Supplementary Note: Residue-level edits to a 69-residue minibinder for a PrcB C-terminal domain-containing protein

The target is the PrcB C-terminal domain-containing protein from Paracoccaceae, of which the sequence used here may be a single domain.

Target sequence: MRHGPLILGCLLGLAGCSYEIPDFLGREGAGTGAYQLRPDPPPEPVAIPLRDAVVDQGLYGLILRVYGVAPTQGYYAGDLLAENGGEPDAAGVLAYQLVAVPPDVVEAVGPTRTREIEAALFIPALALKKVKTVRITGADQVRTLRLP

Starting binder sequence: DKIYFEISRDDDGAYSLRYKDDDGNRGRVRAFLDYGGDYIISSSFSVRDEKKYDKIRDEAISKLYELIQ

This is the structural model for those sequences.
């Protein structure tokens, strides 16, 4: 089931809001009473204009970092949504989309810092066996990265 | 003011913390291991006062570390 309330779910559908969420169980509120306030579920994430994407070789796999700049301030929770269930396609392409949660109301454009979106993930070496390239899709462009 | 944190595990095994406070600031921090023993952090926040951005981000990162050890 999904991503509910107890979390701002993430993704995917919150409706939605969590599966496995992991299950979302929560550790919400753990440790302090001030953390008991539960917000409404966040909106569905949307694609973000892409600014850069890099991979770095780690000891046990690759670290993928992706950077974007949202159209206005107020976007948050940058993430990389995997395509094809996180598996490479027949051509060896492992594909992700850069997304973030949009603001609830119309926001000003704002200084660049307030619009920067970052997302990163680790790709274990075993998951790379059939991967030749990584493709990142933003709202405005696509970047293709070759594995180091 | 009240601050809401919610921690979960993403499908890829990363820890994910969501932040919200009464001033309308919101964000998310993800932490995952590169198997070399260090956490890799990414974060994105909506903070209306640019001057408070780093403080709020750092507070959320610190809370995530506190909750996951």
């Amino acid at each position: 089931m999904r991503h509910g309330p107890l979390i701002l779910g993430c993704l995917l559908g919150l409706a939605g809001c969590s599966y496995e969420i992991p299950d979302f169980l929560g550790r919400e509120g753990a440790g302090t009473g001030a953390y008991q306030l539960r917000p409404d579920p966040p909106p569905e994430p949307v694609a973000i204009p892409l600014r850069d994407a890099v991979v770095d070789q780690g000891l046990y796999g690759l670290i993928l970092r992706v950077y974007g700049v949202a159209p206005t301030q107020g976007y948050y929770a940058g993430d990389l949504l995997a395509e094809n269930g996180g598996e490479p396609d027949a051509a060896g392409v492992l594909a992700y989309q850069l997304v973030a949660v949009p603001p609830d109301v119309v926001e000003a454009v704002g200084p660049t810092r307030t619009r920067e979106i970052e997302a990163a993930l680790f790709i274990p070496a075993l998951a790379l066996k059939k991967v030749k390239t990584v493709r990142i899709t933003g709202a405005d462009q696509v970047r293709t990265l070759r594995l180091p | 003011d009240k601050i809401y944190f919610e921690i979960s595990r993403d499908d890829d095994g990363a820890y994910s913390l969501r932040y919200k406070d009464d001033d309308g600031n919101r964000g998310r921090v993800r932490a995952f291991l590169d198997y070399g023993g260090d956490y890799i952090i990414s974060s994105s926040f909506s903070v209306r006062d640019e001057k408070k951005y780093d403080k709020i981000r750092d507070e959320a990162i610190s809370k995530l570390y506190e909750l996951i050890q």

The structures and the effects described below all come from computational models; no experiment has yet tested any of them.

The first candidate carries R28K+D34E and is compared with the starting design, which serves as the initial reference. In that reference, binder R28 on strand 3 lies against target A77 and forms a salt bridge with target D79. Binder D34, near the end of the same strand, makes only slight contact with target Y60, I63 and F122. Predicted binding affinity following R28K+D34E turns out lower, by a plain margin, and the reference is kept. The model does not settle on a reliable placement for this candidate, so no new contacts can be read from it. Both edits preserve charge, so charge alone cannot account for the loss; a plausible inference is that the size and shape of the side chains matter here, although the two edits are not separated.

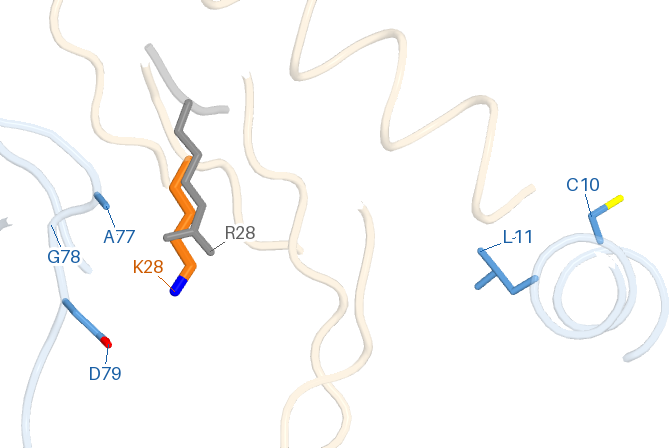
Close-up of R28K with target residues C10, L11, A77, G78 and D79, showing the old side chain in gray, the new one in orange and the target in blue. Here and below, any dashes link polar atoms that lie close in one sampled model; a bond that most other predictions lack is treated as absent in the text.

The next candidate carries the single edit S46A. Binder S46, on strand 4, hydrogen-bonds through its side chain to the backbone of target G74 and also lies against G74 and Y76. In silico, S46A should raise affinity for the target, and by a large margin; A46 therefore enters the reference. The alanine keeps its contact with G74 and Y76 but gives up the hydrogen bond, and the modelled pose shifts. The likely reason is that a small, apolar side chain suits the surface beside the Y76 ring better than a hydroxyl does, even at the cost of one polar contact.

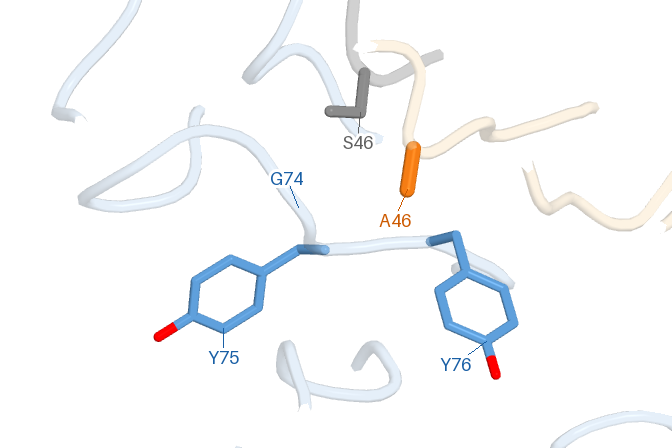
Close-up of S46A with target residues G74, Y75 and Y76.

A third candidate combines E6F+R30Y. In the updated reference, binder E6 on strand 1 touches target S18, E20, P22 and R38, with the like charge of E20 close by. Binder R30, on strand 3, hydrogen-bonds through its side chain to the backbone of target A120. When E6F+R30Y is applied, predicted contact with the target should weaken greatly, and neither edit is retained. No trustworthy pose emerges, so the fate of the new aromatic rings is unknown. One possible contributor is the loss of the positive charge and hydrogen bonding of R30, but the pair does not show which edit does the harm.

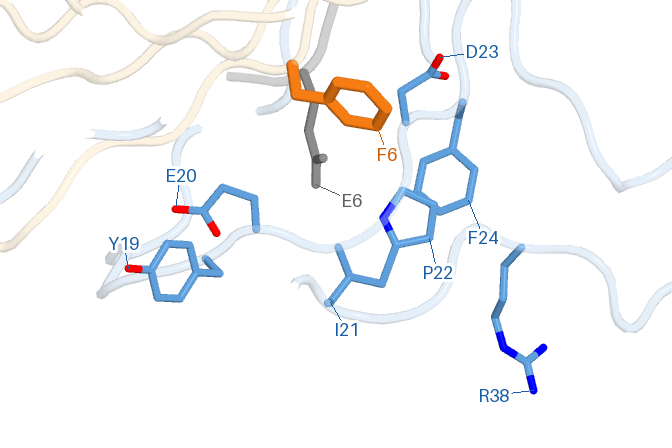
Close-up of E6F with target residues Y19, E20, I21, P22, D23, F24 and R38.

The candidate with G13N+R26K changes a loop and strand 3. Binder G13 has no steady contact with the target, whereas binder R26 lies against target Y76 and forms a salt bridge with target D104. For the binder carrying G13N+R26K, the association with the target is predicted to be favored over the running best, by a plain margin, and both edits join the reference. N13 gains a slight contact with F122. K26 stays against Y76 but no longer pairs with D104. As the pose shifts, binder R28 adds a side-chain hydrogen bond to the backbone of G78, binder D34 settles against F122, and binder R30 exchanges its bond to the A120 backbone for a salt bridge with D79; binder F32 loses its contact with I63. The new polar contacts around G78 and D79 may outweigh the lost pairing with D104, though the credit cannot be divided between the edits.

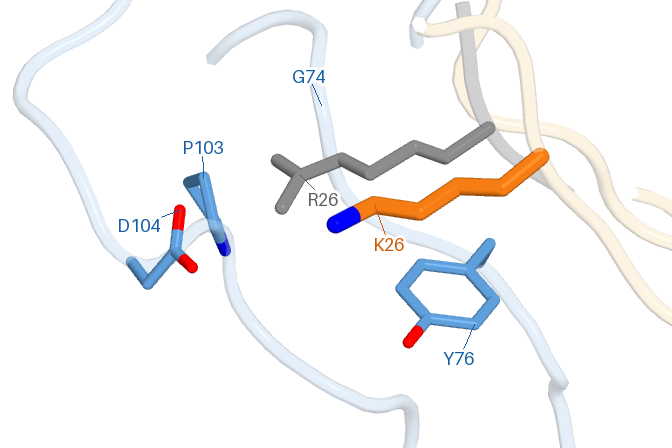
Close-up of R26K with target residues G74, Y76, P103 and D104.

Next comes F5W+I40W. Binder F5, on strand 1, has no steady contact with the target; binder I40, on strand 4, lies against target I63 and F122. Here is the computed call for F5W+I40W: binding is down, and sharply, so the reference stands. W5 now rests on target Y19, and W40 touches I63 and R65 but not F122. The shifted pose also brings E6 against R38 and gives R28 and S44 side-chain hydrogen bonds to the backbones of A77 and G78, while the backbone hydrogen bond from binder I41 to R65 disappears. The larger tryptophan at position 40 may fit the I63 and F122 surface less well than isoleucine, but F5W has not been tested apart from it.

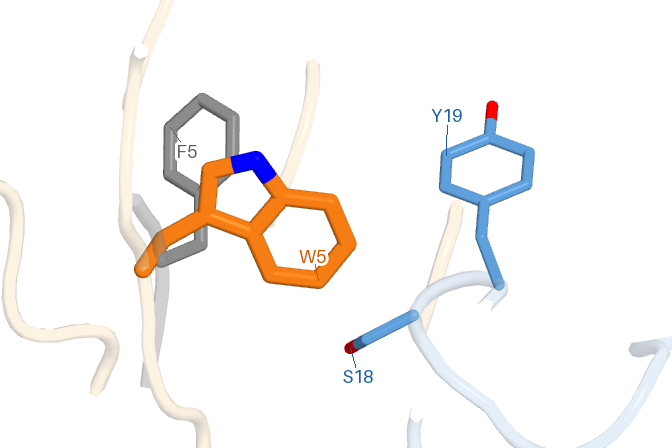
Close-up of F5W, with the old binder laid onto the new pose, and target residues S18 and Y19.

The candidate with Y4W+E6W places two tryptophans on strand 1. Binder Y4 has no steady contact with the target, and binder E6 now lies against target L8 and F24. Predicted binding affinity following Y4W+E6W turns out essentially unchanged, and the reference is left as it is. W4 still makes no steady contact, while W6 keeps F24, loses L8 and picks up P39 as the pose shifts. This looks like the exchange of one modest apolar contact for another, which would fit the neutral result.

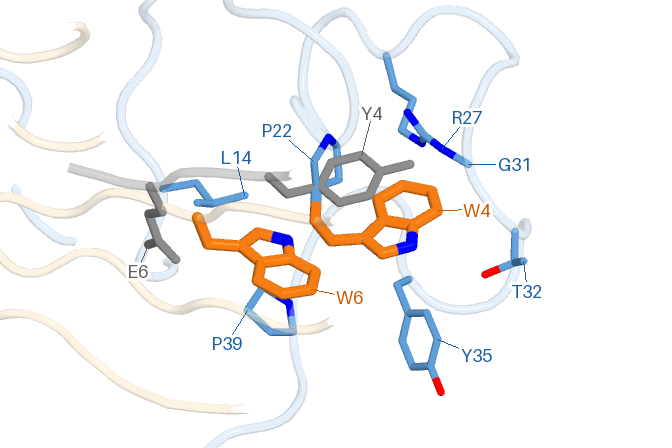
Close-up of E6W and Y4W with target residues L14, P22, R27, G31, T32, Y35 and P39.

Y35D+S43P follows. Binder Y35, in the loop after strand 3, lies against target Y60, F122 and P124; binder S43, on strand 4, touches target E118 only lightly. In silico, Y35D+S43P should lower affinity for the target substantially, and the edits are set aside. D35 retains only Y60, and P43 still grazes E118. Elsewhere, R28 loses its salt bridge with D79, I41 its backbone hydrogen bond to R65, and S42 its contact with E118. There are gains too: K26 pairs with D104, and R18 and R28 form side-chain hydrogen bonds to the backbones of D40 and A77. A likely contributor is the replacement of an aromatic ring by a small charged group beside F122 and P124, although S43P may share the blame.

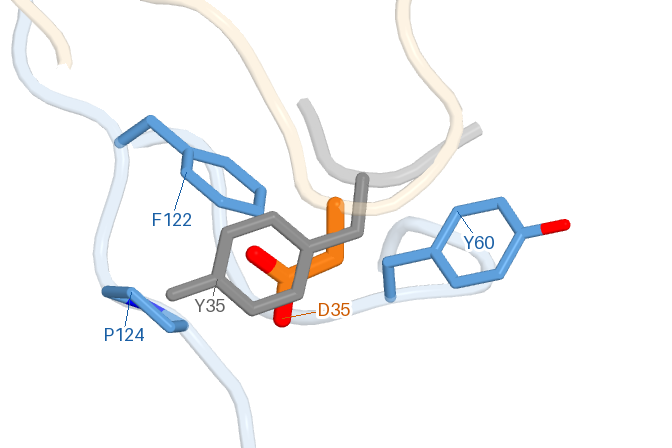
Close-up of Y35D with target residues Y60, F122 and P124.

In I3P+D54E, one edit falls outside the steady contacts and one within them. Binder I3, on strand 1, has no steady contact with the target in the reference; binder D54, on helix 1, forms a salt bridge with target R113. When I3P+D54E is applied, predicted contact with the target should weaken strongly, and the reference does not change. E54 preserves the salt bridge with R113, and P3 makes no steady contact. The pose moves: Y19 reaches F24, K26 pairs with D104 and S44 hydrogen-bonds to the backbone of G78, but S44 loses I117, R48 loses Q73 and Y53 loses T114. Since proline is generally a poor fit within a strand, I3P may disturb the binder itself, an inference the contacts cannot confirm.

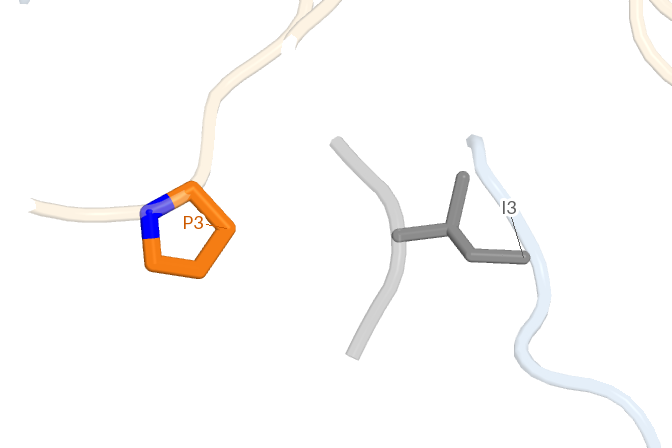
Close-up of I3P, with the old binder laid onto the new pose and no target residue near enough to be drawn.

R57Y is tried alone. Binder R57, on helix 1, sits close to target R113, which carries the same charge. For the binder carrying R57Y, the association with the target is predicted to be strongly disfavored relative to the running best, and R57 remains. The model gives no dependable pose, so the position of the new ring is uncertain. Removing a like charge from beside R113 might be expected to help, and the contacts offer no explanation for the drop.

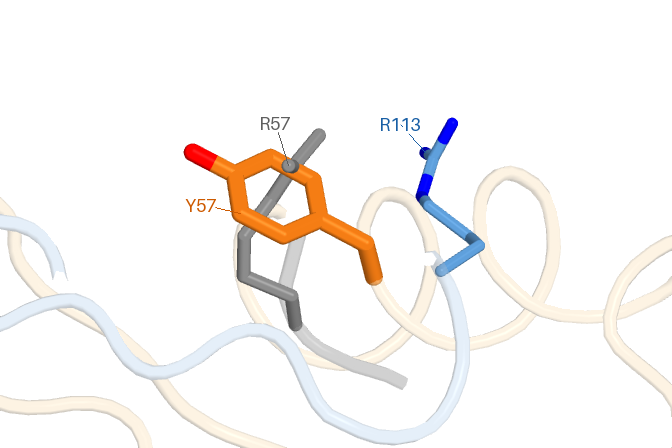
Close-up of R57Y with target residue R113.

The candidate with S44V+F45T alters neighboring positions on strand 4. Binder S44 lies against target Y76, A77 and I117, shares a backbone-to-backbone hydrogen bond with A77, and uses its side chain to hydrogen-bond to the backbone of E118. Binder F45 makes slight contact with target Y75, Y76 and T114. Here is the modelled call for S44V+F45T: binding is far down, and neither edit is adopted. The new placement is too uncertain to interpret. Valine cannot replace the side-chain hydrogen bond of serine, which probably contributes, but the effect of F45T is not isolated.

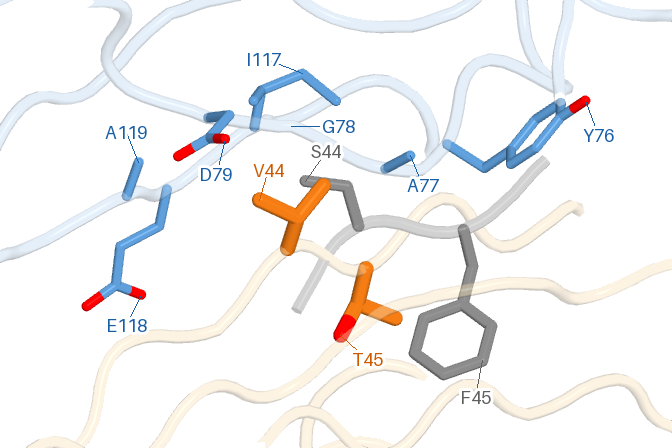
Close-up of S44V and F45T with target residues Y76, A77, G78, D79, I117, E118 and A119.

G36W puts the largest side chain in place of the smallest. Binder G36, in the loop beside Y35, only grazes target Y60. Predicted binding affinity following G36W turns out lower, by a plain margin, so the glycine is kept. W36 does lie against Y60, in a shifted pose. The extra aromatic contact evidently does not pay in the model, perhaps because this tight loop has little room for bulk.

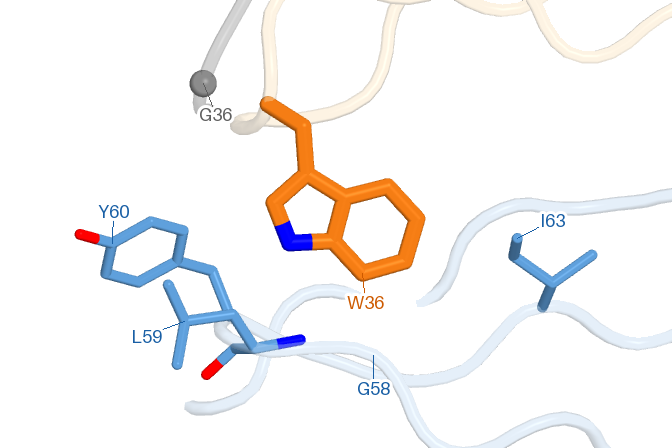
Close-up of G36W with target residues G58, L59, Y60 and I63.

Y53N addresses helix 1. Binder Y53 lies against target R113 and T114. In silico, Y53N should lower affinity for the target by a wide margin, and the tyrosine stays in the reference. No reliable pose is available for N53. Asparagine is smaller and lacks an aromatic ring, so it probably cannot cover R113 and T114 as tyrosine does.

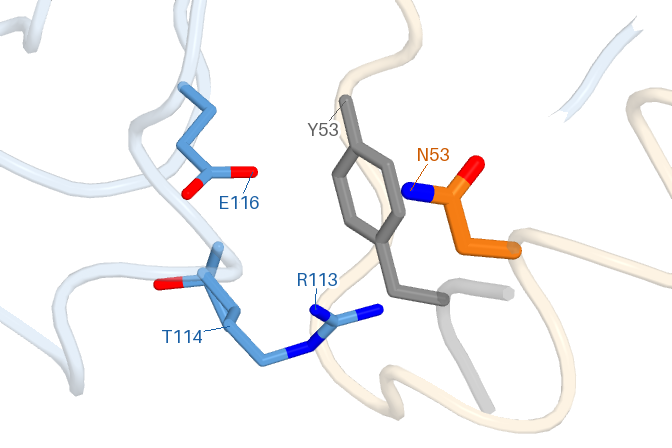
Close-up of Y53N with target residues R113, T114 and E116.

The candidate with S43A+R57Y brings back the helix edit together with a change on strand 4. Binder S43 touches target E118 lightly, and binder R57 sits near the like-charged R113. When S43A+R57Y is applied, predicted contact with the target should strengthen, by a plain margin, and both edits are carried forward. The backbone of A43 now hydrogen-bonds to E118, and Y57 both lies against E118 and hydrogen-bonds to it; S44 loses its packing against A77 as the pose shifts. The shared engagement of E118 is a plausible source of the gain. Because R57Y alone scores far worse on the same background and S43A has not been tried alone, the benefit belongs to the pair.

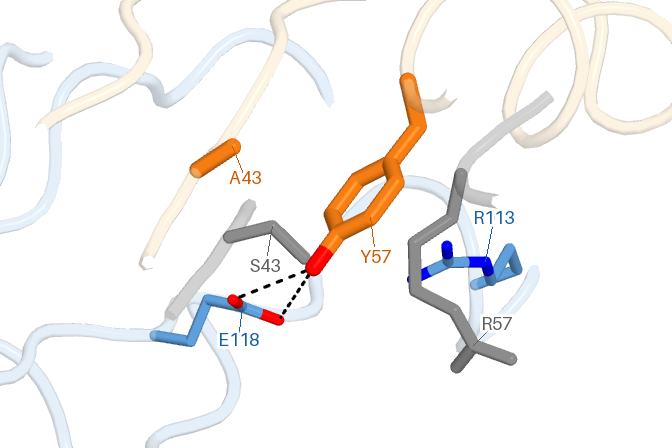
Close-up of R57Y and S43A with target residues R113 and E118.

R18K+K26L is tested on this new reference. Binder R18, on strand 2, lies near target R38, which has the same charge, and binder K26 rests against target Y76. For the binder carrying R18K+K26L, the association with the target is predicted to be heavily disfavored relative to the running best, and both original residues remain. The modelled complex is too poorly defined to show new contacts. R18K conserves charge, whereas K26L removes a positive charge from the neighborhood of D104; that may be the more costly change, but the pair leaves the matter open.

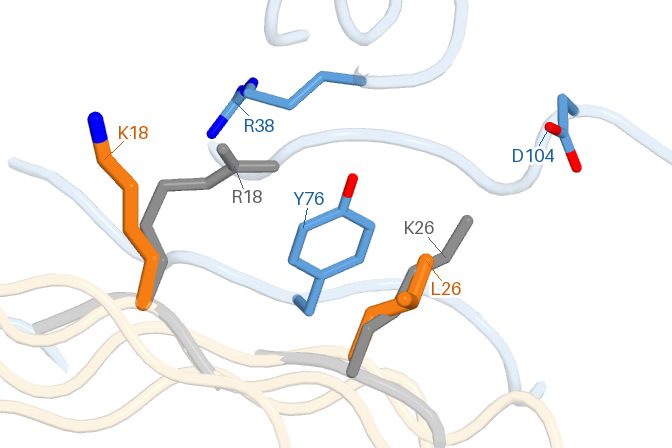
Close-up of R18K and K26L, with the variant laid onto the earlier design's pose, and target residues R38, Y76 and D104.

Y4F+Y53S joins a strand 1 position to the helix position examined above. Binder Y4 has no steady contact with the target, while binder Y53 lies against R113 and T114. Here is the predicted call for Y4F+Y53S: binding is strongly down, and the reference is retained. Again no firm pose results. The loss of the large aromatic side chain at position 53 is the likelier cause, in keeping with the result for Y53N, though Y4F cannot be excluded.

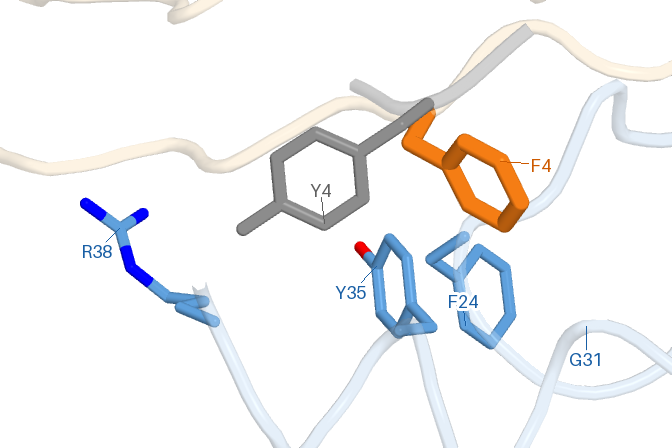
Close-up of Y4F, with the variant laid onto the earlier design's pose, and target residues F24, G31, Y35 and R38.

S42Y+A46Y introduces two large rings on strand 4. Binder S42 lies against target E118, A119 and A120 and hydrogen-bonds through its side chain to the A120 backbone; binder A46 rests on target G74 and Y76. Predicted binding affinity following S42Y+A46Y turns out much lower, and the small residues are kept. The new rings cannot be placed with confidence. Both positions lie close to the target, so the added bulk probably crowds the interface, without any indication of which tyrosine is worse.

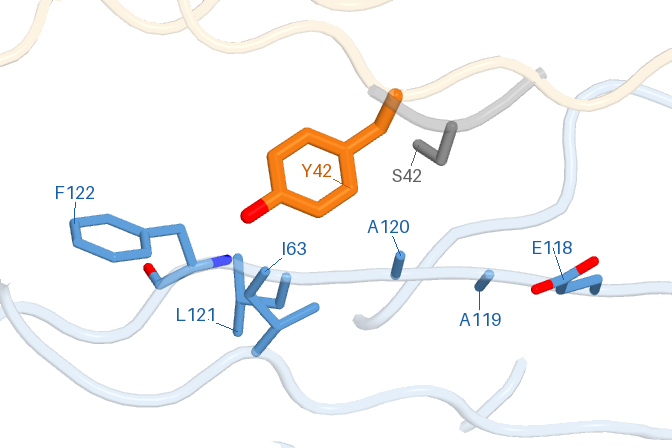
Close-up of S42Y with target residues I63, E118, A119, A120, L121 and F122.

With R18H+G36L, binder R18 again starts near the like charge of target R38, and binder G36 again only grazes target Y60. In silico, R18H+G36L should lower affinity for the target by a large amount, so the reference is unaltered. Neither H18 nor L36 makes a steady contact. In the shifted pose, Y35 loses F122 and P124, and S42 loses its side-chain hydrogen bond to the A120 backbone. Bulk at position 36 may displace the adjacent Y35, but the separate effect of R18H is unknown.

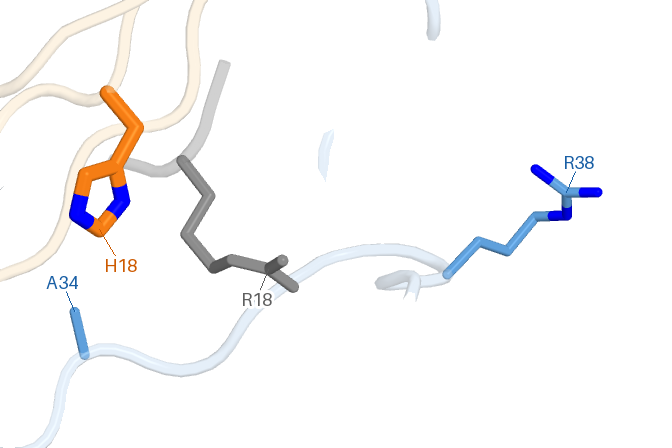
Close-up of R18H with target residues A34 and R38.

The candidate with G27I+Y57H edits strand 3 and helix 1. Binder G27 makes slight contact with target Y76, and binder Y57 lies against target E118 and hydrogen-bonds to it. When G27I+Y57H is applied, predicted contact with the target should weaken drastically, and neither edit is kept. The pose is unreliable, so it is unclear whether H57 still reaches E118. The branched isoleucine may crowd the space beside Y76, but the cause cannot be assigned to one edit.

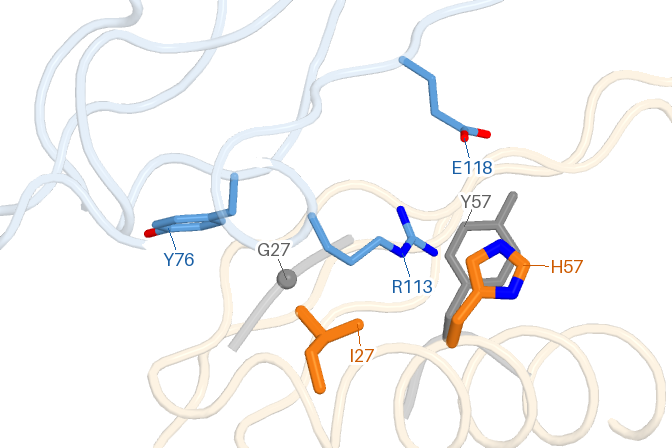
Close-up of Y57H and G27I, with the variant laid onto the earlier design's pose, and target residues Y76, R113 and E118.

Y53Q returns to helix 1, where binder Y53 rests against target R113 and T114. For the binder carrying Y53Q, the association with the target is predicted to be greatly disfavored relative to the running best, and Y53 is retained. No dependable pose shows where Q53 would lie. Glutamine is longer than asparagine or serine but equally lacks a ring, which suggests that the aromatic character of tyrosine matters here.

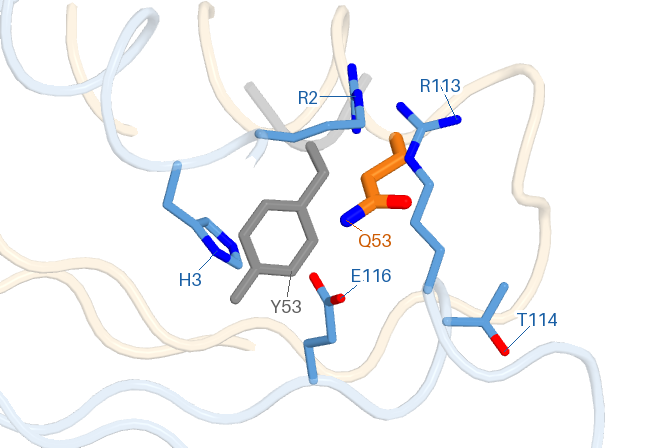
Close-up of Y53Q with target residues R2, H3, R113, T114 and E116.

The best design overall is therefore the reference carrying S46A+G13N+R26K+S43A+R57Y, which is predicted to bind far better than the starting design.

Final binder sequence: DKIYFEISRDDDNAYSLRYKDDDGNKGRVRAFLDYGGDYIISASFAVRDEKKYDKIYDEAISKLYELIQ

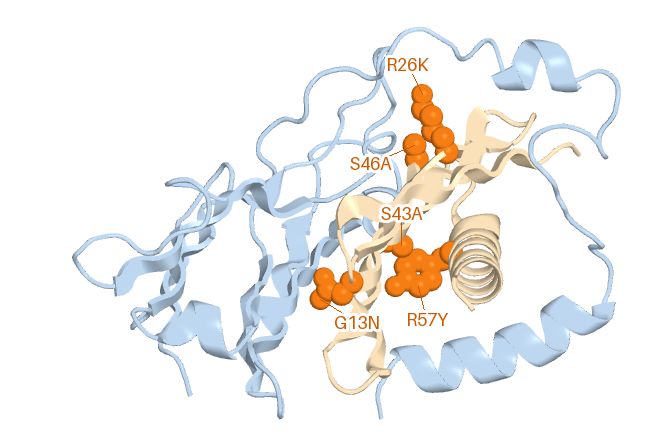
The whole final complex, with the target in pale blue, the binder in pale orange and the side chains that differ from the start as orange spheres.

Taken together, the predictions favor a binder that presents small residues on strand 4, positive charge on strand 3 and tyrosines at the edges of the interface. On strand 4, S42 and S44 hydrogen-bond through their side chains to the backbones of target A120 and E118, and a small residue at position 46 suits G74 and Y76. Alanine is clearly preferred to serine there, whereas large rings at 42 and 46 together are strongly disfavored. I40 supplies a compact apolar contact with I63 and F122; tryptophan at this position appears only in a losing pair.

On strand 3, R28 and R30 both pair with target D79 in the final model, and K26 lies against Y76. Every pair that alters one of the two arginines is predicted to lose affinity, as is the pair that makes position 26 leucine, so retaining positive charge at all three positions is the cautious choice. Charge may not suffice at position 28, where lysine also occurs in a losing pair.

Aromatic side chains are favored at positions 35 and 53. Y35 covers Y60, F122 and P124, and its only tested replacement, aspartate, comes with a large predicted loss, though alongside S43P. The case for Y53 against R113 and T114 is the firmest: asparagine and glutamine each fail alone, and serine fails in a pair. D54 adds a salt bridge with R113. Y57 engages E118, but its benefit is seen only together with S43A.

The predictions also advise against bulk at G36, where tryptophan loses alone and leucine loses in a pair, and urge caution with bulk at G27 and proline in the strands. Strand 1 offers less: two tryptophans at positions 4 and 6 leave predicted affinity about the same. More contact is not in itself an improvement, since W36 gains a neighbor and loses affinity, while A46 gives up a hydrogen bond and gains it.